# Fitting a nanobody to a Chloroflexota alkaline-shock protein

The surface this nanobody covers on its target, an alkaline-shock protein from Chloroflexota, consists of a helix, an exposed strand edge and the loop joining them. It offers hydrophobic patches, several charged side chains and backbone groups free to form hydrogen bonds.

Target sequence: MDNYHRGIETRLVDDQIVIDLYVVIEYGTRISEVAQNVMECVKFNVEKALGMPVAEVNVHVQGLRVSNKG

Starting nanobody: QVQLVESGGGLVQAGDSLRLACAASGITLINVEGGWFRQAPGKEREYIARIGALSGSTYYADSVKGRYTISRDNAKNTAYLQMNSLKPEDTANYYCAAFLFRRGGLRFTLRYYWGQGTQVTVSS

Residues are numbered sequentially along each chain, without an antibody numbering scheme. All structures and binding outcomes here are computed predictions, and none has been measured.

At the start, the binder's third complementarity-determining loop, CDR3, runs along target residues A55 to V61, pairing backbone to backbone and reaching across to the helix with its side chains. Each mutant is made from, and compared with, the working design, meaning the best one so far.

## Mutant 1

What happens when R107S and T109D are made together in CDR3?

Result: Computed binding goes down, and neither edit is kept. Binder R107 originally rests against target H60, while binder T109 touches target E56 and hydrogen-bonds to target N58. Serine has less reach than arginine, and aspartate may be repelled by E56. Both explanations are inferences, since the mutant has no reliable modelled position.

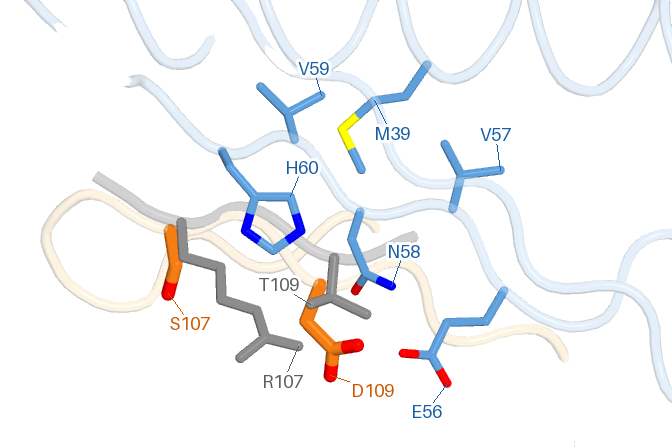
R107S and T109D are laid onto the earlier design's pose, with old side chains in gray, new ones in orange and target residues, including E56, N58 and H60, in blue. Dashes in these pictures mark polar contacts in a single prediction; only those that persist from model to model count as bonds in the text.

## Mutant 2

How does the nanobody fare with the CDR3 edits F101I and R111W?

Result: It is predicted to bind more weakly, so the working design stands. Binder F101 lies against Q36 and M39 of the target helix, whereas binder R111 only grazes target A55. Isoleucine may cover the helix less well than a flat ring, or tryptophan may be too bulky. The mutant's placement is too uncertain to tell.

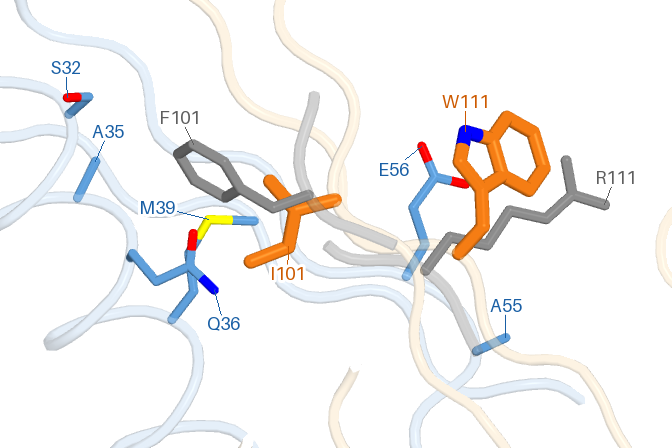
F101I and R111W appear with target Q36, M39, A55 and E56.

## Mutant 3

What is the effect of pairing F101L with T109V?

Result: The predicted effect is negative, and the pair is dropped. Leucine removes the aromatic ring beside target Q36 and M39. Valine resembles threonine in shape but lacks the hydroxyl for a hydrogen bond to target N58. Either loss could matter, though no dependable model of the new contacts emerges.

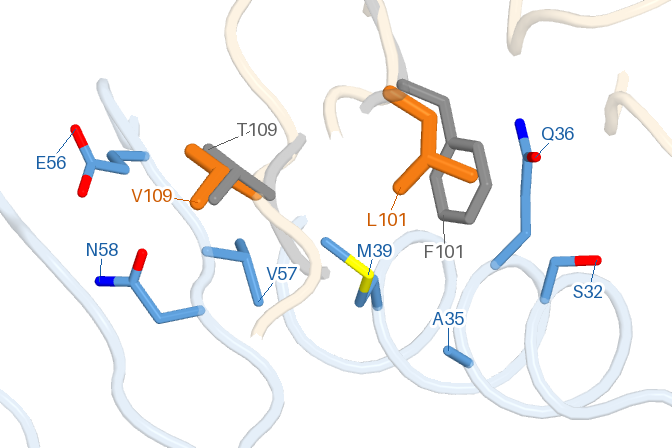
F101L and T109V are shown near target Q36, M39, E56 and N58.

## Mutant 4

Does combining F101Q with R111I change predicted binding?

Result: Yes, this mutant is inferior by the score and is set aside. Glutamine puts a flexible polar group where phenylalanine meets target Q36 and M39, plausibly a poor match for the methionine. Isoleucine removes a positive charge near target A55. The complex cannot be modelled with confidence, and the two effects remain entangled.

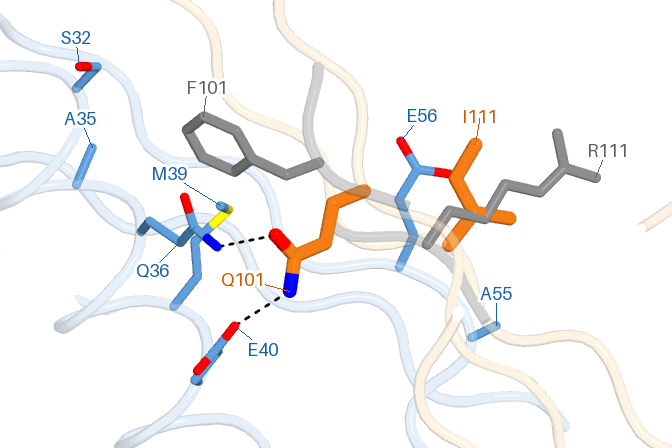
F101Q and R111I are drawn with target Q36, M39, A55 and E56.

## Mutant 5

What follows from R50N in CDR2 together with Y112W in CDR3?

Result: Weaker binding is predicted, leaving the working design unchanged. Binder R50 only brushes target F44, but binder Y112 sits against target V54 and shares a backbone hydrogen bond with target A55. The larger tryptophan might disturb that pairing, although where it would settle is unresolved.

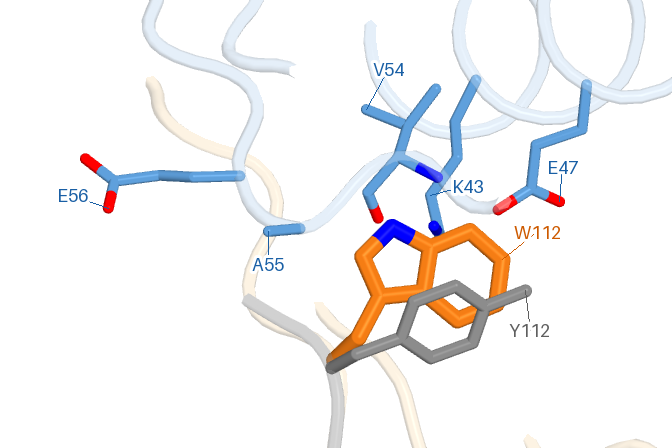
Y112W is laid onto the earlier design's pose among target K43, E47, V54 and A55.

## Mutant 6

How do Y59A in CDR2 and F101H in CDR3 affect the design?

Result: Computed binding falls, and both edits are discarded. Alanine removes the ring that meets target F44, and histidine offers target Q36 and M39 a smaller, more polar ring. No convincing bound arrangement is found, but reduced hydrophobic contact along the helix is a reasonable guess.

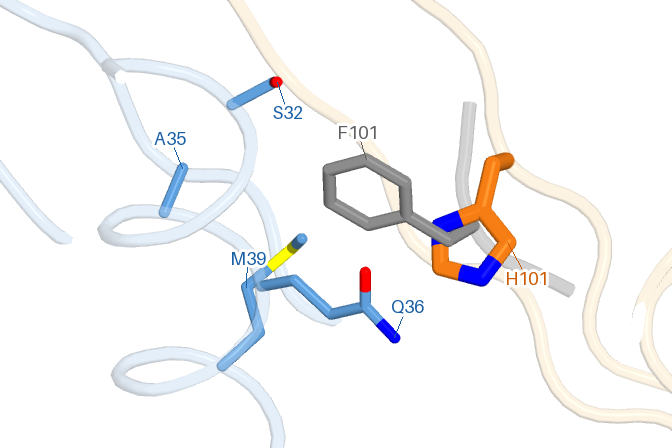
F101H is seen beside target S32, A35, Q36 and M39.

## Mutant 7

What if two CDR3 arginines are replaced, through R103N and R107W?

Result: The mutant is predicted to bind more weakly and is not retained. In the working design, binder R103 lightly touches target S32 and binder R107 leans on target H60. The edits remove two positive charges and put a rigid ring in place of a flexible chain. With no trustworthy structure for the mutant, the cause stays open.

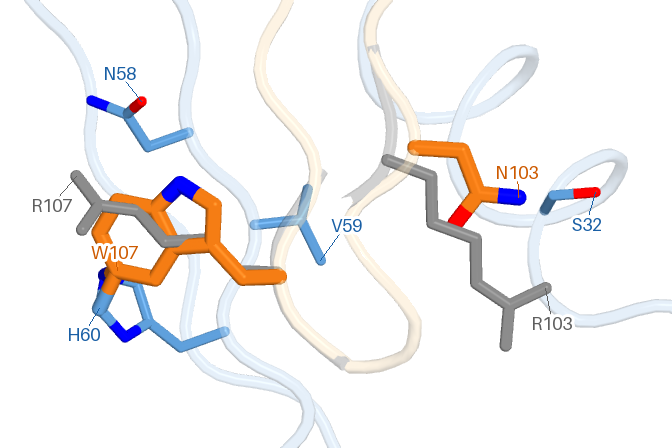
R103N and R107W are pictured with target S32, N58, V59 and H60.

## Mutant 8

Where do the neighbouring edits R107K and F108V leave the design?

Result: It is inferior by the score, so neither carries forward. Binder F108 nestles between the target's helix (I31, S32, A35, M39) and strand (V59, V61), with a backbone hydrogen bond to V59. Valine is probably too short to span that space. Lysine preserves the charge near target H60 but may also contribute, and the new contacts cannot be assigned reliably.

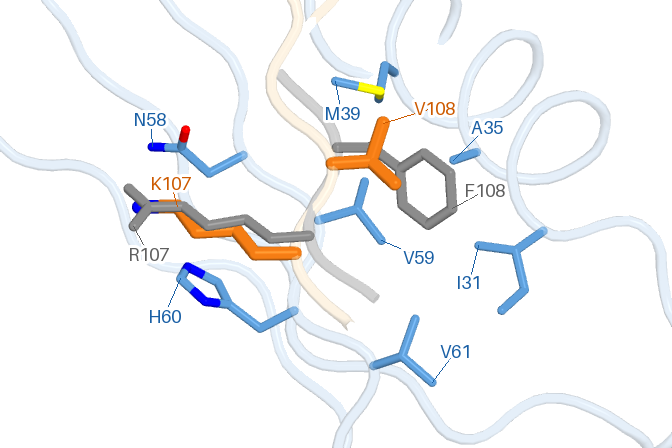
R107K and F108V appear among target I31, A35, M39, V59, H60 and V61.

## Mutant 9

What comes of making T109V and Y112F in CDR3?

Result: Computed binding goes down, and the working design stays. Each edit takes away a hydroxyl while roughly preserving shape. Valine cannot reproduce threonine's side-chain hydrogen bonding near target N58, while phenylalanine could in principle still meet target V54. One or both polar groups may be useful, though the mutant's binding geometry is uncertain.

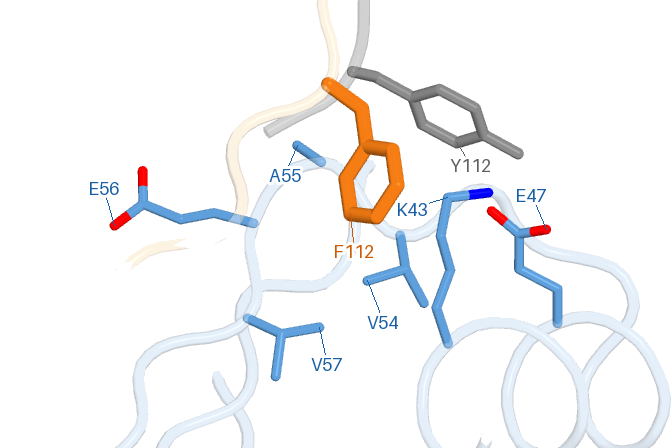
Y112F is shown with target K43, E47, V54 and A55.

## Mutant 10

How does R50S in CDR2 combine with F108G in CDR3?

Result: The predicted effect is negative, and the edits are left behind. Glycine removes the whole side chain lodged between the target's helix and strand, and may loosen the backbone paired with target V59. That seems more consequential than shortening binder R50, which scarcely reaches target F44, but there is no firm model to confirm it.

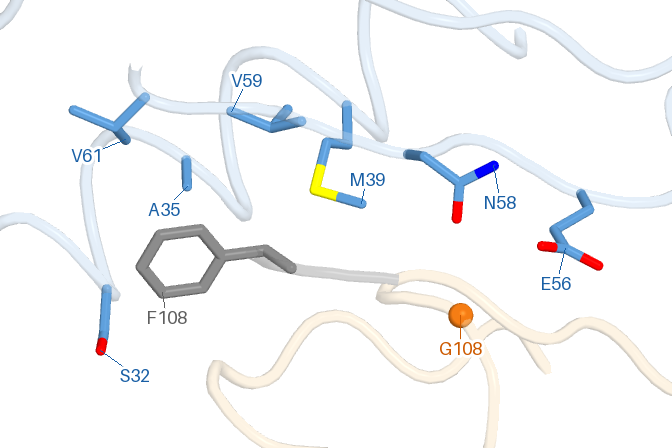
F108G is laid onto the earlier design's pose beside target A35, M39, V59 and V61.

## Mutant 11

What do L106M and R111D, both in CDR3, do to the prediction?

Result: They lower computed binding and are not adopted. Binder L106 both touches target V61 and hydrogen-bonds to its backbone, and the more flexible methionine may sit there less snugly. Aspartate reverses a charge near target A55 and could repel the adjacent E56. These ideas are tentative, because the mutant cannot be placed securely.

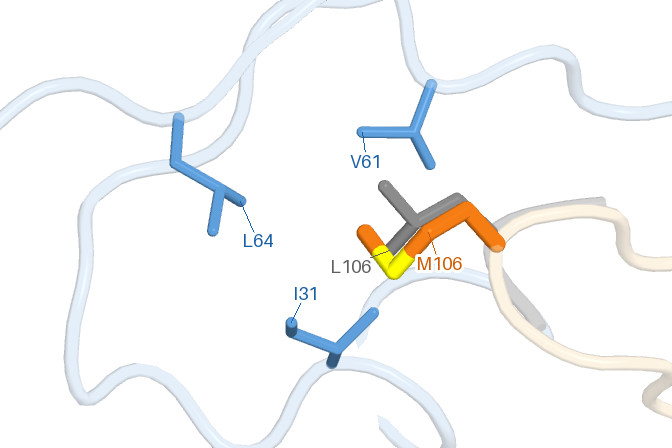
L106M is drawn near target I31, V61 and L64.

## Mutant 12

What is the outcome of R50H together with F108M?

Result: Predicted binding is about the same, and the working design is retained. Binder M108 keeps the backbone bond to target V59 and contact with target I31, A35 and V59, but gives up S32, M39 and V61. Binder H50, F37 and F99 now press on target F44, and binder R107 forms a salt bridge with target E56. Meanwhile, binder F101 loses target Q36 and binder L110 loses target E40. The gains and losses may roughly cancel.

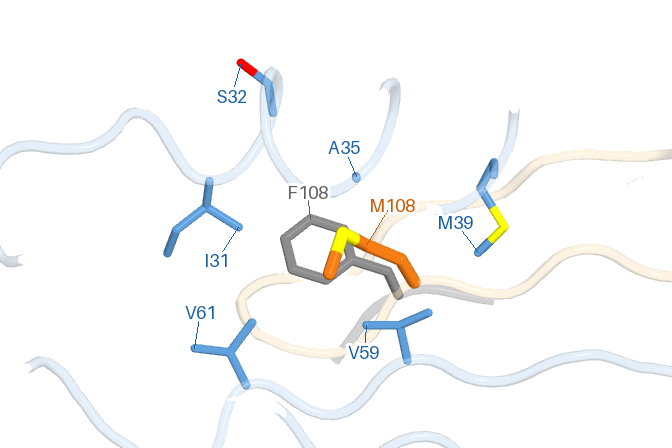
F108M appears among target I31, S32, A35, M39, V59 and V61.

## Mutant 13

How does the design respond to Y59F in CDR2 and T109S in CDR3?

Result: It is predicted to bind more tightly, and this mutant becomes the working design. Binder F59 leaves target F44 and just skims target G51. Binder S109 loses the contact with target E56 and the hydrogen bond to target N58.

Elsewhere, binder Y47 meets target P53 and binder F99 meets target A55, while binder Y112 loses target V54 and binder E44 approaches the like-charged target D15. These mixed changes do not readily explain the improvement.

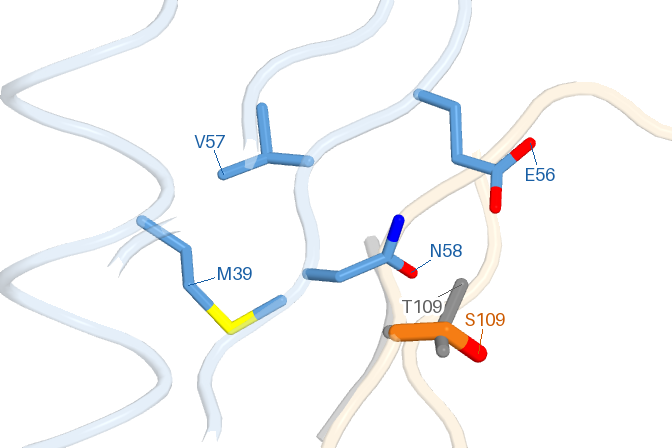
T109S is shown beside target M39, E56, V57 and N58.

## Mutant 14

What happens with F99A in CDR3 plus S109T, which restores the original threonine?

Result: Computed binding goes up sharply, and both edits join Y59F in the working design. Binder F99 lies against target K43 and A55, whereas A99 hardly reaches K43. Binder T109 regains its contact with target E56 and its hydrogen bond to target N58.

In the binder's framework, F37 and R45 settle against target P53, while Y47 shifts from P53 to target E47. Like-charge encounters disappear between binder E44 and target D15, and between binder R50 and target K43. Removing the bulky ring may let the nanobody seat better, but neither edit can take sole credit.

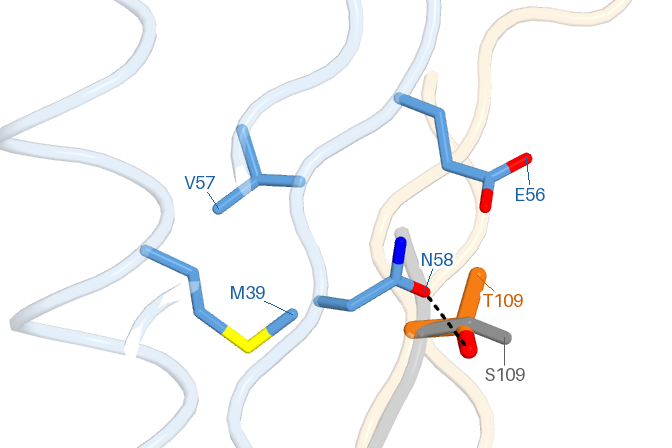
S109T is pictured with target M39, E56, V57 and N58.

## Mutant 15

What is the effect of F101L and R107K on this working design?

Result: The mutant is inferior by the score and is dropped. Binder F101 now touches target S32, Q36 and M39, and leucine keeps Q36 and M39 but loses S32. Binder K107 holds on to target H60 and adds target N58. Reduced coverage of the helix may be responsible, although the lysine's effect is not isolated.

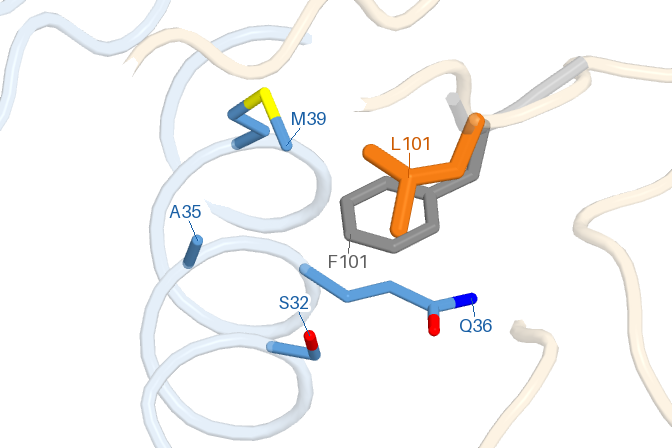
F101L is seen with target S32, A35, Q36 and M39.

## Mutant 16

How do L54I in CDR2 and L110D in CDR3 play out?

Result: The predicted effect is strongly negative, and neither edit is kept. Binder L54 has no consistent contact with the target. Binder L110 rests on target M39, E40 and K43 and pairs with the backbone of target V57. Aspartate would put a negative charge in this sheltered spot beside E40, a likely cost, though the mutant yields no reliable complex.

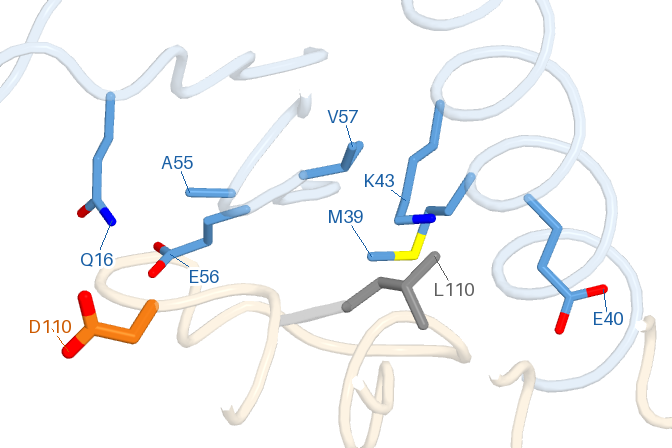
L110D is laid onto the earlier design's pose near target M39, E40, K43 and V57.

## Mutant 17

What results from E33W in CDR1 alongside L110H in CDR3?

Result: Far weaker binding is predicted, so the working design stands. Binder E33 forms a salt bridge with target K43, albeit close to the like-charged target E47, while tryptophan merely brushes target E40. Binder H110 keeps the backbone bond to target V57 and contact with target M39 and E40, but trades K43 for Q36.

Binder F37 loses target P53 and binder Y47 loses target G51, though binder W114 gains target A55. The lost salt bridge, the more polar residue at 110 and the altered fit on the loop could all contribute.

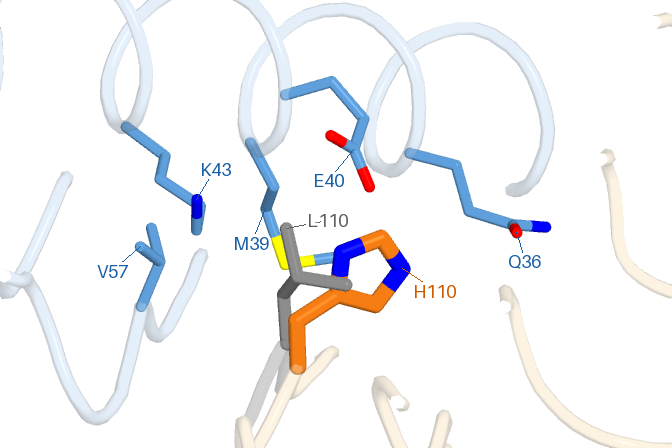
L110H is drawn among target Q36, M39, E40, K43 and V57.

## The resulting design

Mutant 14 is the best overall and is predicted to bind far more tightly than the starting nanobody. It differs from the start only by Y59F and F99A.

Final sequence: QVQLVESGGGLVQAGDSLRLACAASGITLINVEGGWFRQAPGKEREYIARIGALSGSTFYADSVKGRYTISRDNAKNTAYLQMNSLKPEDTANYYCAAALFRRGGLRFTLRYYWGQGTQVTVSS

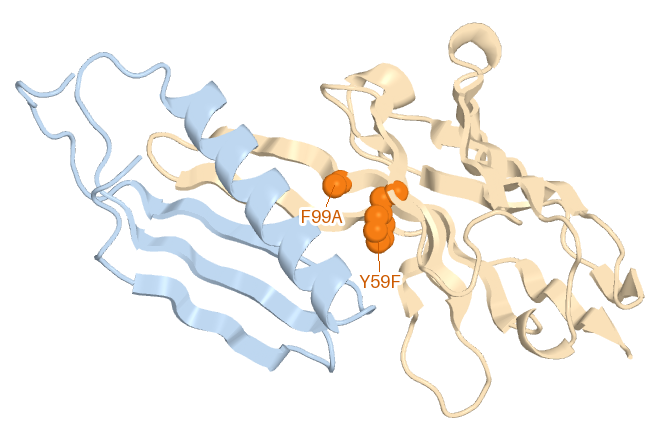
The whole final complex shows the target in pale blue and the binder in pale orange, with the Y59F and F99A side chains as orange spheres.

## What this target wants from a binder

The predictions favor a CDR3 that pairs with the target's strand edge through the backbones of binder L106, F108, L110 and Y112. Toward the helix, they favor hydrophobic binder side chains: phenylalanine at 101, leucine at 110 and a large residue at 108, where methionine is tolerated alongside R50H.

Polar groups complete the modelled interface. Binder T109 hydrogen-bonds to target N58, though serine is accepted alongside Y59F, and binder Y112 hydrogen-bonds to target K43 and E47. Binder E33 and R111 form salt bridges with target K43 and E56, respectively. Alanine at binder position 99 is favored together with phenylalanine at 59, which ends up against target F44 and K48 while the framework covers target G51 to P53.

Since every mutant carries paired edits, advice on single positions remains an inference. With that caution, the predictions argue against shrinking binder F108 to valine or glycine, replacing F101, placing aspartate near target E56, or putting a charged or polar side chain at binder position 110.